# Tuning a nanobody against an Hpt domain

The target is an Hpt domain from Eubacteriales.

Target sequence: MNKERYDRLTAAGIQIEEALERFMDSEAMFERFLGKFLEDETYRQLKEALEKGDIETSIMKSHTLKGVTGNLSMKPLYQLTSRQVELLRAGQLEEARELMADIDRAYEETAGALKE

Starting nanobody, numbered sequentially like the target: EVQLLESGGGEVQPGGSLRLSCAASGFTGEIIIESWYRQAPGKQREWVSVIDEDGYTVYAESVKGRFTISRDNAKNTLYLQMSSLRAEDTAVYYCAKLGADGDDDEGRLKNYWGQGTLVTVKP

Computed backbone of the complex, before any changes:
Amino acid sequence: MNKERYDRLTAAGIQIEEALERFMDSEAMFERFLGKFLEDETYRQLKEALEKGDIETSIMKSHTLKGVTGNLSMKPLYQLTSRQVELLRAGQLEEARELMADIDRAYEETAGALKE
Amino acid sequence: EVQLLESGGGEVQPGGSLRLSCAASGFTGEIIIESWYRQAPGKQREWVSVIDEDGYTVYAESVKGRFTISRDNAKNTLYLQMSSLRAEDTAVYYCAKLGADGDDDEGRLKNYWGQGTLVTVKP
């Protein structure tokens, strides 16, 4: 990983050193899983479930996205999805929907940094 | 309790071959990444090779073309085939795995380590 990419991903809130320790110090494996994140449908499926008011699916997809972003050390997304899971499990669907705007912005920032 | 047990270490002449095995037990969740590390006397532990759940493999530059990581899912066993061994390959070799704890509500991945097996390449 070159310095420009390292700095860009760090500025987007990815804690690369923490993630590399989890990925056994393999930059190549970490980069592979970052690519898998860009292909992952969970974010889109979460948005659809929230729009439909499908609380059970929303809990499942929000929790999955929390796990994926936690494992990749994507701190802004991890913190937001952690909060959204709590809201959904407490039955607070409208507050979870309101939080989705923040999740959308964090997702766009994170995914944009990965694509560059 | 998750347990990883390495075996297959020993003494070998330069240019020789060894096959290391890592038997796993006690996993309650999905294993995502499986790897080999090594630690030579007086040195820091270094990564050797990894294999992911799709079978994608990566090797440290120092072992490319000489070492092959593989696994047998039916036996729940990870392998490292080492060939063209050199004196600098002398180390304790560790099995390590990244996997989900099936009891963790957050789906957090954890690292699990074996106790190691010694490989000595004689001068």
């Amino acid at each position: 990983m070159n310095k420009e990419r390292y700095d860009r991903l760090t500025a987007a809130g990815i804690q690369i050193e923490e993630a590399l320790e989890r990925f056994m110090d393999s930059e190549a494996m970490f980069e592979r899983f970052l690519g898998k994140f860009l292909e992952d449908e969970t974010y889109r499926q979460l948005k659809e479930a929230l729009e439909k008011g499908d609380i059970e699916t929303s809990i499942m997809k929000s929790h999955t996205l929390k796990g994926v972003t936690g494992n990749l050390s994507m701190k802004p997304l991890y913190q937001l999805t952690s909060r959204q899971v709590e809201l959904l499990r407490a039955g607070q669907l409208e507050e979870a929907r309101e939080l989705m705007a923040d999740i959308d912005r964090a997702y766009e920032e994170t995914a944009g940094a990965l694509k560059e | 309790e998750v347990q990883l047990l390495e075996s297959g270490g020993g003494e070998v002449q330069p240019g020789g071959s060894l096959r290391l095995s890592c038997a796993a037990s006690g996993f309650t969740g999905e294993i995502i990444i499986e790897s080999w590390y090594r630690q030579a006397p007086g040195k820091q532990r270094e990564w050797v090779s990894v294999i992911d759940e799709d079978g994608y493999t990566v090797y440290a530059e120092s072992v490319k073309g000489r070492f092959t990581i593989s696994r047998d899912n039916a036996k729940n066993t990870l392998y490292l085939q080492m060939s063209s061994l050199r004196a600098e390959d002398t180390a304790v070799y560790y099995c390590a795995k990244l996997g989900a704890d099936g009891d963790d509500d957050e789906g957090r991945l954890k690292n699990y380590w074996g106790q190691g097996t010694l490989v000595t390449v004689k001068p």

All structures and binding effects here come from computation and would need experiments to confirm them.

## Glu106 to Asp, Arg108 to Leu

The predicted outcome of Glu106 to Asp and Arg108 to Leu is better engagement of the target. In the binder's CDR3 loop, Arg108 only grazes the target, whereas leucine rests against target Gly70 and Asn71, and binder Gly107 gains a backbone hydrogen bond to that asparagine. Glycine leaves an open patch on a helix, which plausibly suits a nonpolar side chain. The shorter Asp106 gives up a salt bridge to target Lys66 and a hydrogen bond to target Tyr78. This mutant becomes the incumbent, the design that further swaps build on.

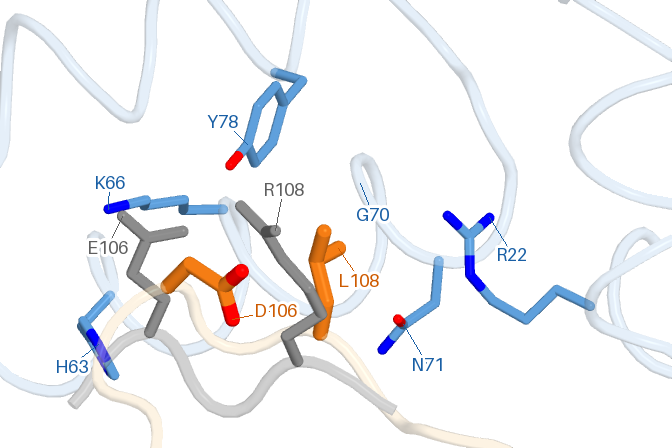
Arg108 to Leu and Glu106 to Asp near target Lys66, Gly70, Asn71 and Tyr78, with old side chains gray, new ones orange and target residues blue. These views use one predicted model apiece and draw its polar contacts as dashes; some don't hold up in repeat predictions, and the text doesn't count them.

## Ala96 to Lys, Asp106 to Glu, Gly107 to Phe

Introduced together, Ala96 to Lys, Asp106 to Glu and Gly107 to Phe are a predicted setback for binding. The mutant cannot be placed reliably on the target, so only the old contacts offer clues. Ala96 lies against target Met24, a greasy neighbor for a charged lysine, and phenylalanine may crowd the spot where Gly107 bonds to target Asn71. The incumbent stays.

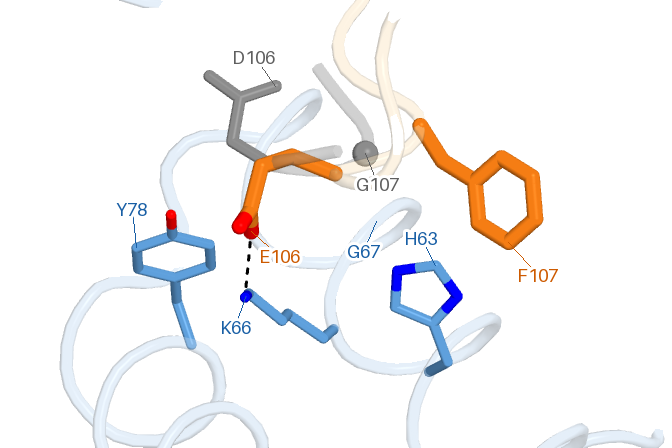
Gly107 to Phe and Asp106 to Glu beside target His63, Lys66, Gly67 and Tyr78.

## Ala100 to Pro, Gly102 to Pro, Leu109 to Tyr

After Ala100 to Pro, Gly102 to Pro and Leu109 to Tyr, modelled binding improves, and all three carry forward. Tyr109 keeps leucine's packing and backbone hydrogen bond with target Asn71. Neither proline makes lasting contact, though they may stiffen CDR3 in a useful shape. Binder Asp106 and Asp52 gain salt bridges to target Lys66 and Lys36 respectively, while binder Asp105 loses its bridge to target Arg89.

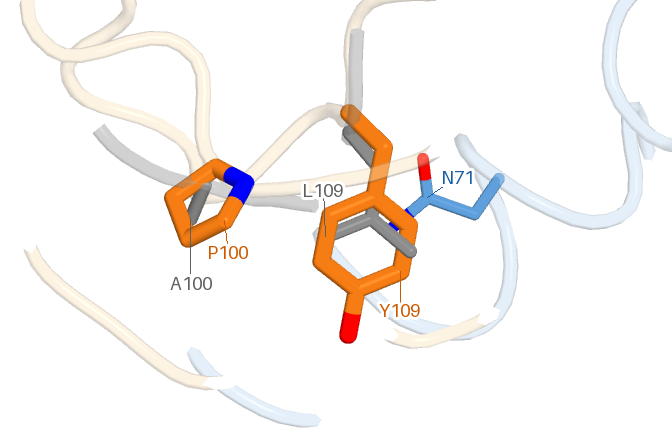
Leu109 to Tyr and Ala100 to Pro, shown with target Asn71.

## Val50 to Lys, Asp52 to Trp, Asp106 to Leu

As a result of Val50 to Lys, Asp52 to Trp and Asp106 to Leu, predicted affinity falls sharply. No dependable bound structure emerges. In the incumbent, which is kept, Asp52 pairs with target Arg32 and Lys36, and Asp106 with target Lys66. Removing these acids probably leaves positive charges poorly partnered, while Lys50 puts a charge where valine meets the target's nonpolar Met29.

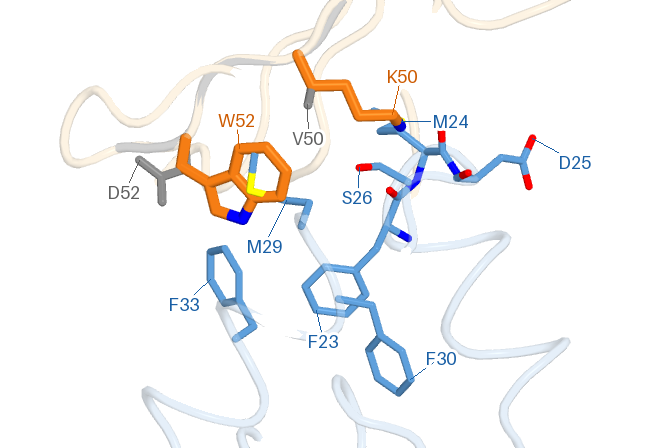
Asp52 to Trp and Val50 to Lys laid onto the earlier design's pose, near target Phe23, Met24, Met29 and Phe33.

## Ile33 to Tyr, Asp52 to Trp, Lys97 to Met

In the mutant with Ile33 to Tyr, Asp52 to Trp and Lys97 to Met, the computed interaction is greatly weakened. Its position on the target is uncertain. Ile33, in CDR1, normally nestles among target Phe23, Met29 and Phe33, and new rings at 33 and 52 may overfill that area. Asp52's charge also goes again, whereas Lys97 has only faint contact with target Met24 to lose. The swaps are dropped.

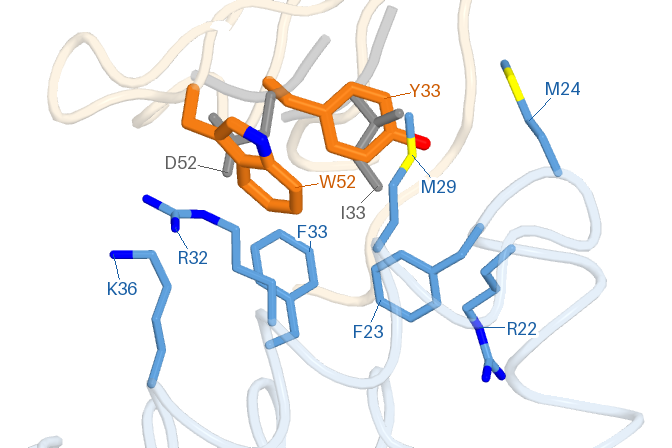
Asp52 to Trp and Ile33 to Tyr with target Phe23, Met29, Arg32, Phe33 and Lys36.

## Leu108 to Arg, Tyr109 to Phe

The combination of Leu108 to Arg and Tyr109 to Phe is predicted to lower affinity. Arginine only skims target Gly70 and Asn71, where leucine sits snugly, and binder Gly107 loses its backbone bond to that asparagine. Phe109 keeps tyrosine's contacts and adds target Arg22. Lost packing at 108 is a plausible cause, though the missing hydroxyl at 109 could matter too. The incumbent stands.

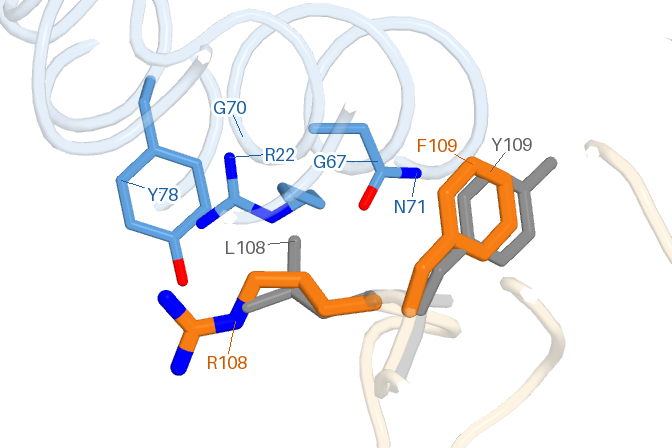
Leu108 to Arg and Tyr109 to Phe near target Arg22, Gly70, Asn71 and Tyr78.

## Glu53 to Ser, Asp105 to Glu, Asn111 to Ser

The expected result of Glu53 to Ser, Asp105 to Glu and Asn111 to Ser is improved binding, giving a new incumbent. Ser111 gives up asparagine's hydrogen bond to the backbone of target Glu21 but stays against target Met24. Binder Ile33 and Leu98 now reach that methionine too, and Tyr109 meets target Arg22, perhaps because the smaller serine lets the surfaces settle closer. Glu105 keeps the backbone bond to target His63, and Ser53 makes no persistent contact.

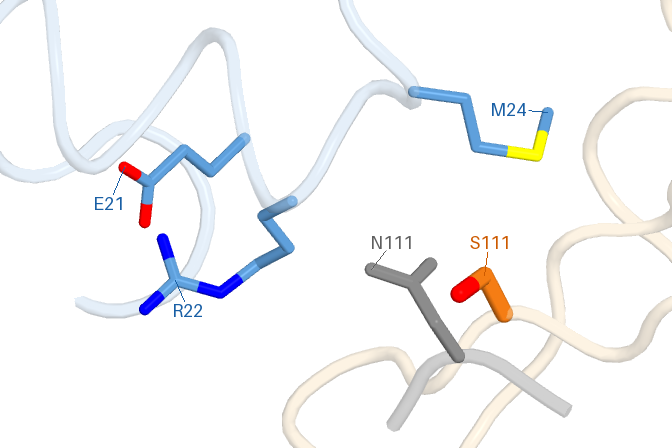
Asn111 to Ser beside target Glu21, Arg22 and Met24.

## Lys97 to Trp, Ser111 to Met

In this binder, Lys97 to Trp and Ser111 to Met set predicted binding back, and neither is kept. The extra bulk buys little: Trp97 brushes target Met24 as lightly as lysine does, and Met111 leans on it as serine does. Binder Ser35 gains contact with that methionine while Leu98 loses it. This reshuffling does not clearly explain the loss.

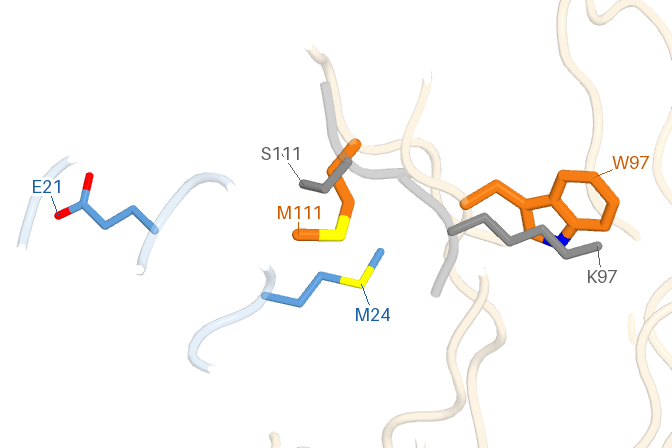
Ser111 to Met and Lys97 to Trp near target Glu21 and Met24.

## Ile51 to Val, Asp52 to Glu

Binding after Ile51 to Val and Asp52 to Glu is computed to be weaker, so the incumbent remains. Locally, the longer Glu52 looks comfortable, pairing with target Lys36 as well as Arg32, and Val51 loses only a glancing touch on target Met29. The cost may lie elsewhere: binder Val58 leaves target Ala28, Leu98 leaves target Met24, and Glu105 loses its backbone bond to target His63.

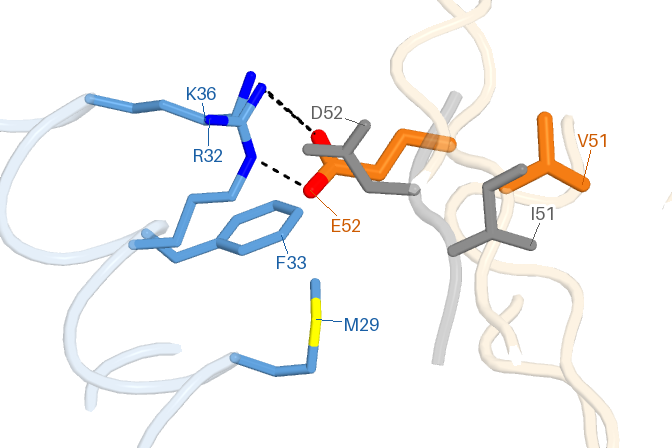
Asp52 to Glu and Ile51 to Val with target Met29, Arg32, Phe33 and Lys36.

## Gly29 to Phe, Thr57 to Ile, Val58 to Leu

With Gly29 to Phe, Thr57 to Ile and Val58 to Leu, predicted affinity increases, and this mutant takes over as incumbent. Only position 58 consistently touches the target, at Ala28, whose small side chain may leave room for the longer leucine. Binder Trp113, in the framework, also comes to rest on target Met24. The swaps at 29 and 57 could act through loop shape, so none can be credited alone.

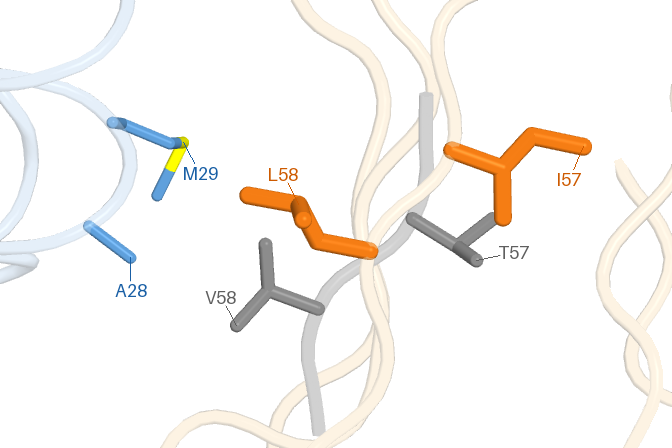
Val58 to Leu and Thr57 to Ile near target Ala28 and Met29.

## Val50 to Leu, Gly107 to Ala, Tyr109 to Phe

In the mutant carrying Val50 to Leu, Gly107 to Ala and Tyr109 to Phe, the modelled interaction is much weaker. The contacts hardly account for so large a drop. Leu50 still meets target Met29, Ala107 stays at the edge of target Asn71, and Phe109 adds target Phe33. Binder Ile33 does lose target Phe23, hinting that even conservative swaps can disturb the nonpolar packing. All three are discarded.

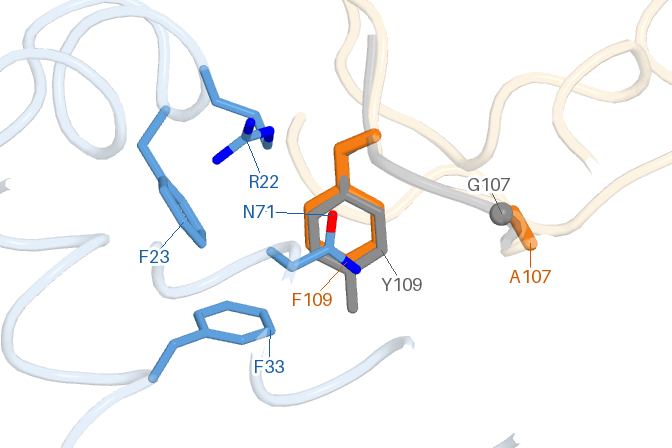
Tyr109 to Phe and Gly107 to Ala among target Arg22, Phe23, Phe33 and Asn71.

## Asp52 to Glu, Lys97 to Ala

The pairing of Asp52 to Glu with Lys97 to Ala is predicted to roughly preserve affinity. Glutamate maintains the salt bridges to target Arg32 and Lys36 and adds packing against target Met29 and Arg32, suggesting that either acid can serve here. Ala97, like lysine, scarcely reaches target Met24. With no clear gain, the incumbent stays.

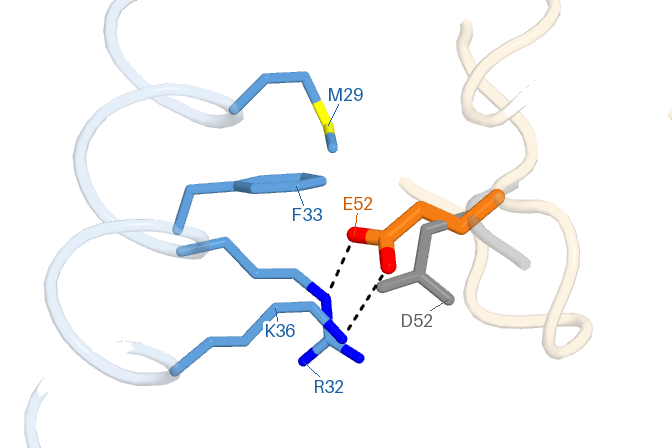
Asp52 to Glu beside target Met29, Arg32, Phe33 and Lys36.

## Asp106 to Glu, Leu108 to Arg

The computed outcome of Asp106 to Glu and Leu108 to Arg, which restore the starting residues, is a large loss of binding. By now Asp106 forms hydrogen bonds with target His63 and Tyr78 and a salt bridge with target Lys66. Of these polar links, glutamate keeps only the one to Tyr78. Arg108 also bonds to that tyrosine, but abandons the packing on target Gly70 and Asn71 and approaches target Arg22, where like charges probably repel. The incumbent keeps Asp106 and Leu108.

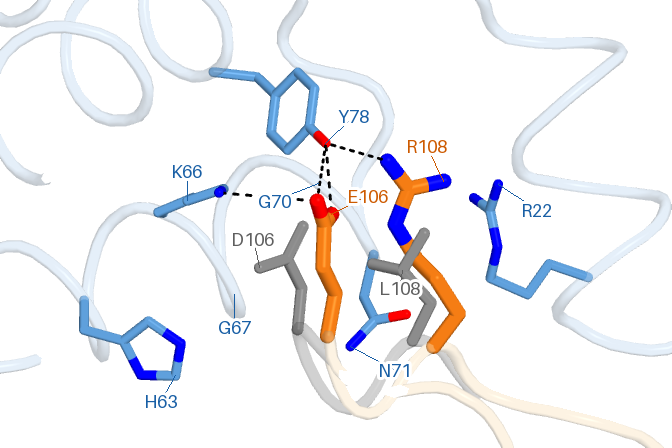
Asp106 to Glu and Leu108 to Arg with target Arg22, His63, Lys66, Gly70, Asn71 and Tyr78.

## Asp54 to Thr, Lys97 to Val

Introduced into the incumbent, Asp54 to Thr and Lys97 to Val are about neutral for predicted binding and are not adopted. Thr54 trades salt bridges with target Arg32 and Lys36 for a hydrogen bond to that arginine. Nearby binder Asp52 still pairs with both, which may make the acid at 54 dispensable. Val97 remains on the fringe of target Met24.

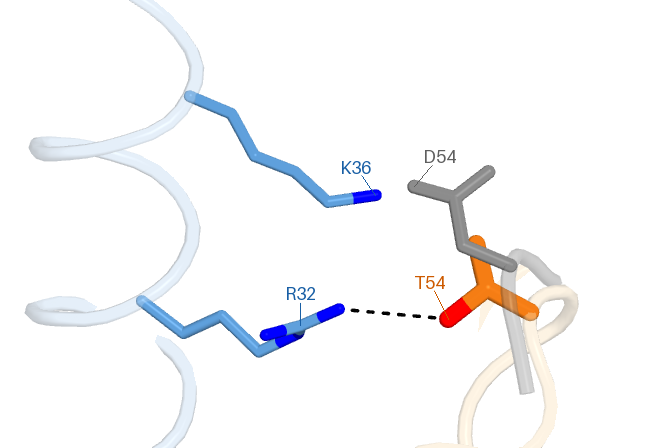
Asp54 to Thr near target Arg32 and Lys36.

## Ile32 to Leu, Asp52 to Glu

Following Ile32 to Leu and Asp52 to Glu, expected binding is essentially unchanged, and so the incumbent holds. Binder Leu32 draws back from target Phe33 and binder Ile33 loses target Phe23. In possible compensation, Tyr109 picks up target Phe33 and Gly107 regains its backbone bond to target Asn71. Glu52 again preserves the pairing with target Arg32 and Lys36.

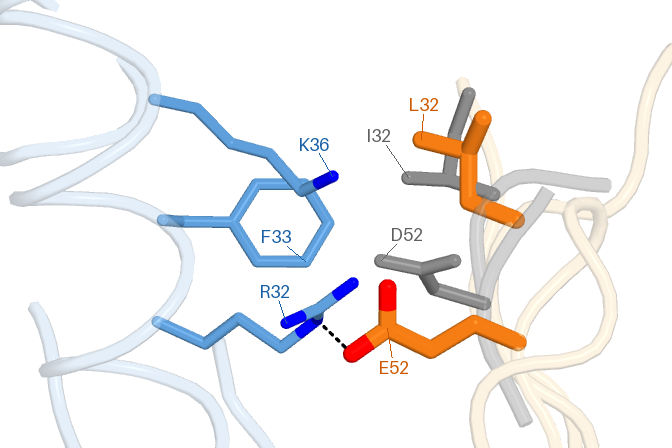
Asp52 to Glu and Ile32 to Leu beside target Arg32, Phe33 and Lys36.

## Ser35 to Phe, Tyr56 to Gln, Gly107 to Gln

As a result of Ser35 to Phe, Tyr56 to Gln and Gly107 to Gln, modelled affinity decreases. Phe35 makes fuller contact than serine, pressing on target Met24 and Ser26. Gln56 still lies along target Arg32, and Gln107 only grazes target Asn71. The contacts leave the loss unexplained, although an aromatic ring may suit the arginine better, and glycine may help CDR3 turn. The mutant is set aside.

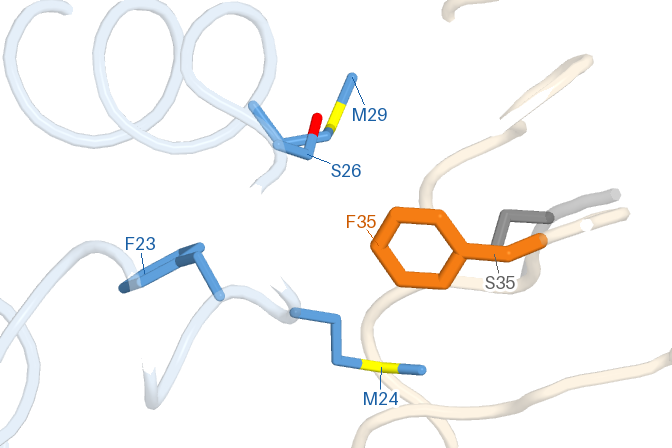
Ser35 to Phe among target Phe23, Met24, Ser26 and Met29.

## Ile31 to Val, Gly99 to Ala

In the mutant with Ile31 to Val and Gly99 to Ala, the predicted interaction is strengthened, and both swaps are kept. Neither position has a stable contact with the target before or after, so the interface offers no explanation. One possibility is that alanine, being less flexible than glycine, steadies CDR3.

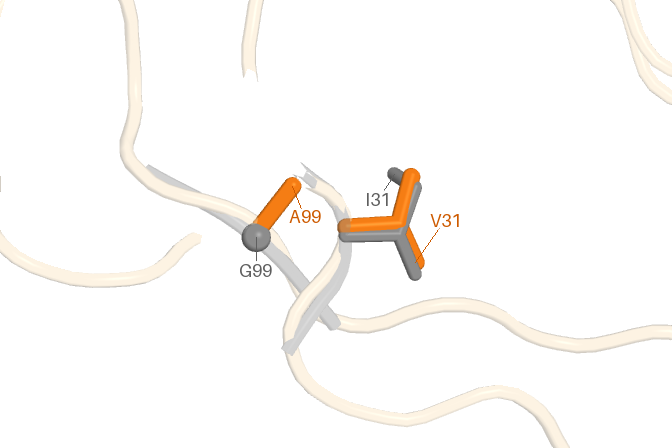
Ile31 to Val and Gly99 to Ala, with no target residue close enough to draw.

## Ile32 to Leu, Leu108 to Tyr, Ser111 to Arg

The set of Ile32 to Leu, Leu108 to Tyr and Ser111 to Arg is predicted to lower affinity steeply. Binder Leu32 stays on target Phe33, and Tyr108 spreads beyond target Gly70 and Asn71 to Arg22 and Tyr78. Arg111 leaves target Met24 to bond with the backbone of target Arg22. Meanwhile binder Tyr109 loses target Arg22 and Phe23, and Asp106 loses its bond to target His63, so the larger side chains may be displacing well-seated neighbors. The incumbent stays.

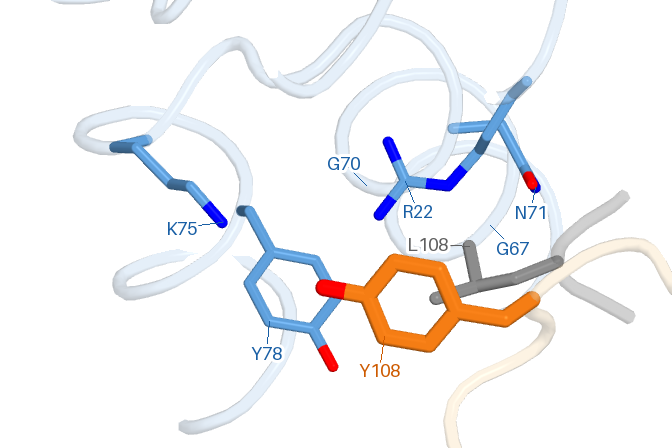
Leu108 to Tyr near target Arg22, Gly70, Asn71 and Tyr78.

## The final design

The best design overall is the mutant that adds Val31 and Ala99 to the earlier retained swaps. It is predicted to bind far better than the starting nanobody, with a confidently modelled interface.

Final sequence: EVQLLESGGGEVQPGGSLRLSCAASGFTFEVIIESWYRQAPGKQREWVSVIDSDGYILYAESVKGRFTISRDNAKNTLYLQMSSLRAEDTAVYYCAKLAPDPDDEDGLYKSYWGQGTLVTVKP

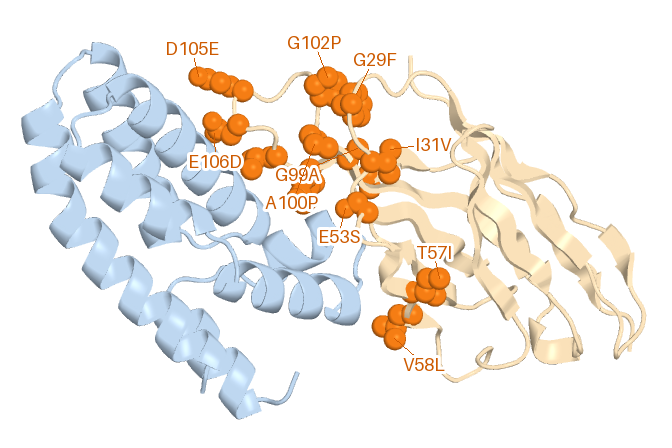
The final complex, with the target pale blue, the binder pale orange and side chains that differ from the start as orange spheres.

## What this target wants from a binder

The predictions favor moderately sized nonpolar side chains against target Phe23, Met24, Ala28, Met29 and Phe33. Binder Ile32, Ile33, Val50, Leu58 and Leu98 supply them, while Tyr37, Ser111 and Trp113 gather around target Met24.

They also favor acids opposite the target's positive charges. Binder position 52 can take Asp or Glu facing target Arg32 and Lys36, though Glu brings no evident gain, and the acid at 54 appears optional. In CDR3, Glu105 pairs with target Arg89, and Asp106 engages target His63, Lys66 and Tyr78. Around target Gly70 and Asn71, the preferred binder stretch is Gly107, Leu108 and Tyr109, combining backbone hydrogen bonds with close packing. Proline or alanine in the non-contacting part of that loop may help hold its shape.

Because every mutant combines swaps, advice on single positions is an inference. The predictions disfavor lysine at binder positions 50 and 96 beside the target's methionines, arginine at 108, nonpolar replacements for the acids at 52 and 106, and extra bulk at 33, 107 or 111.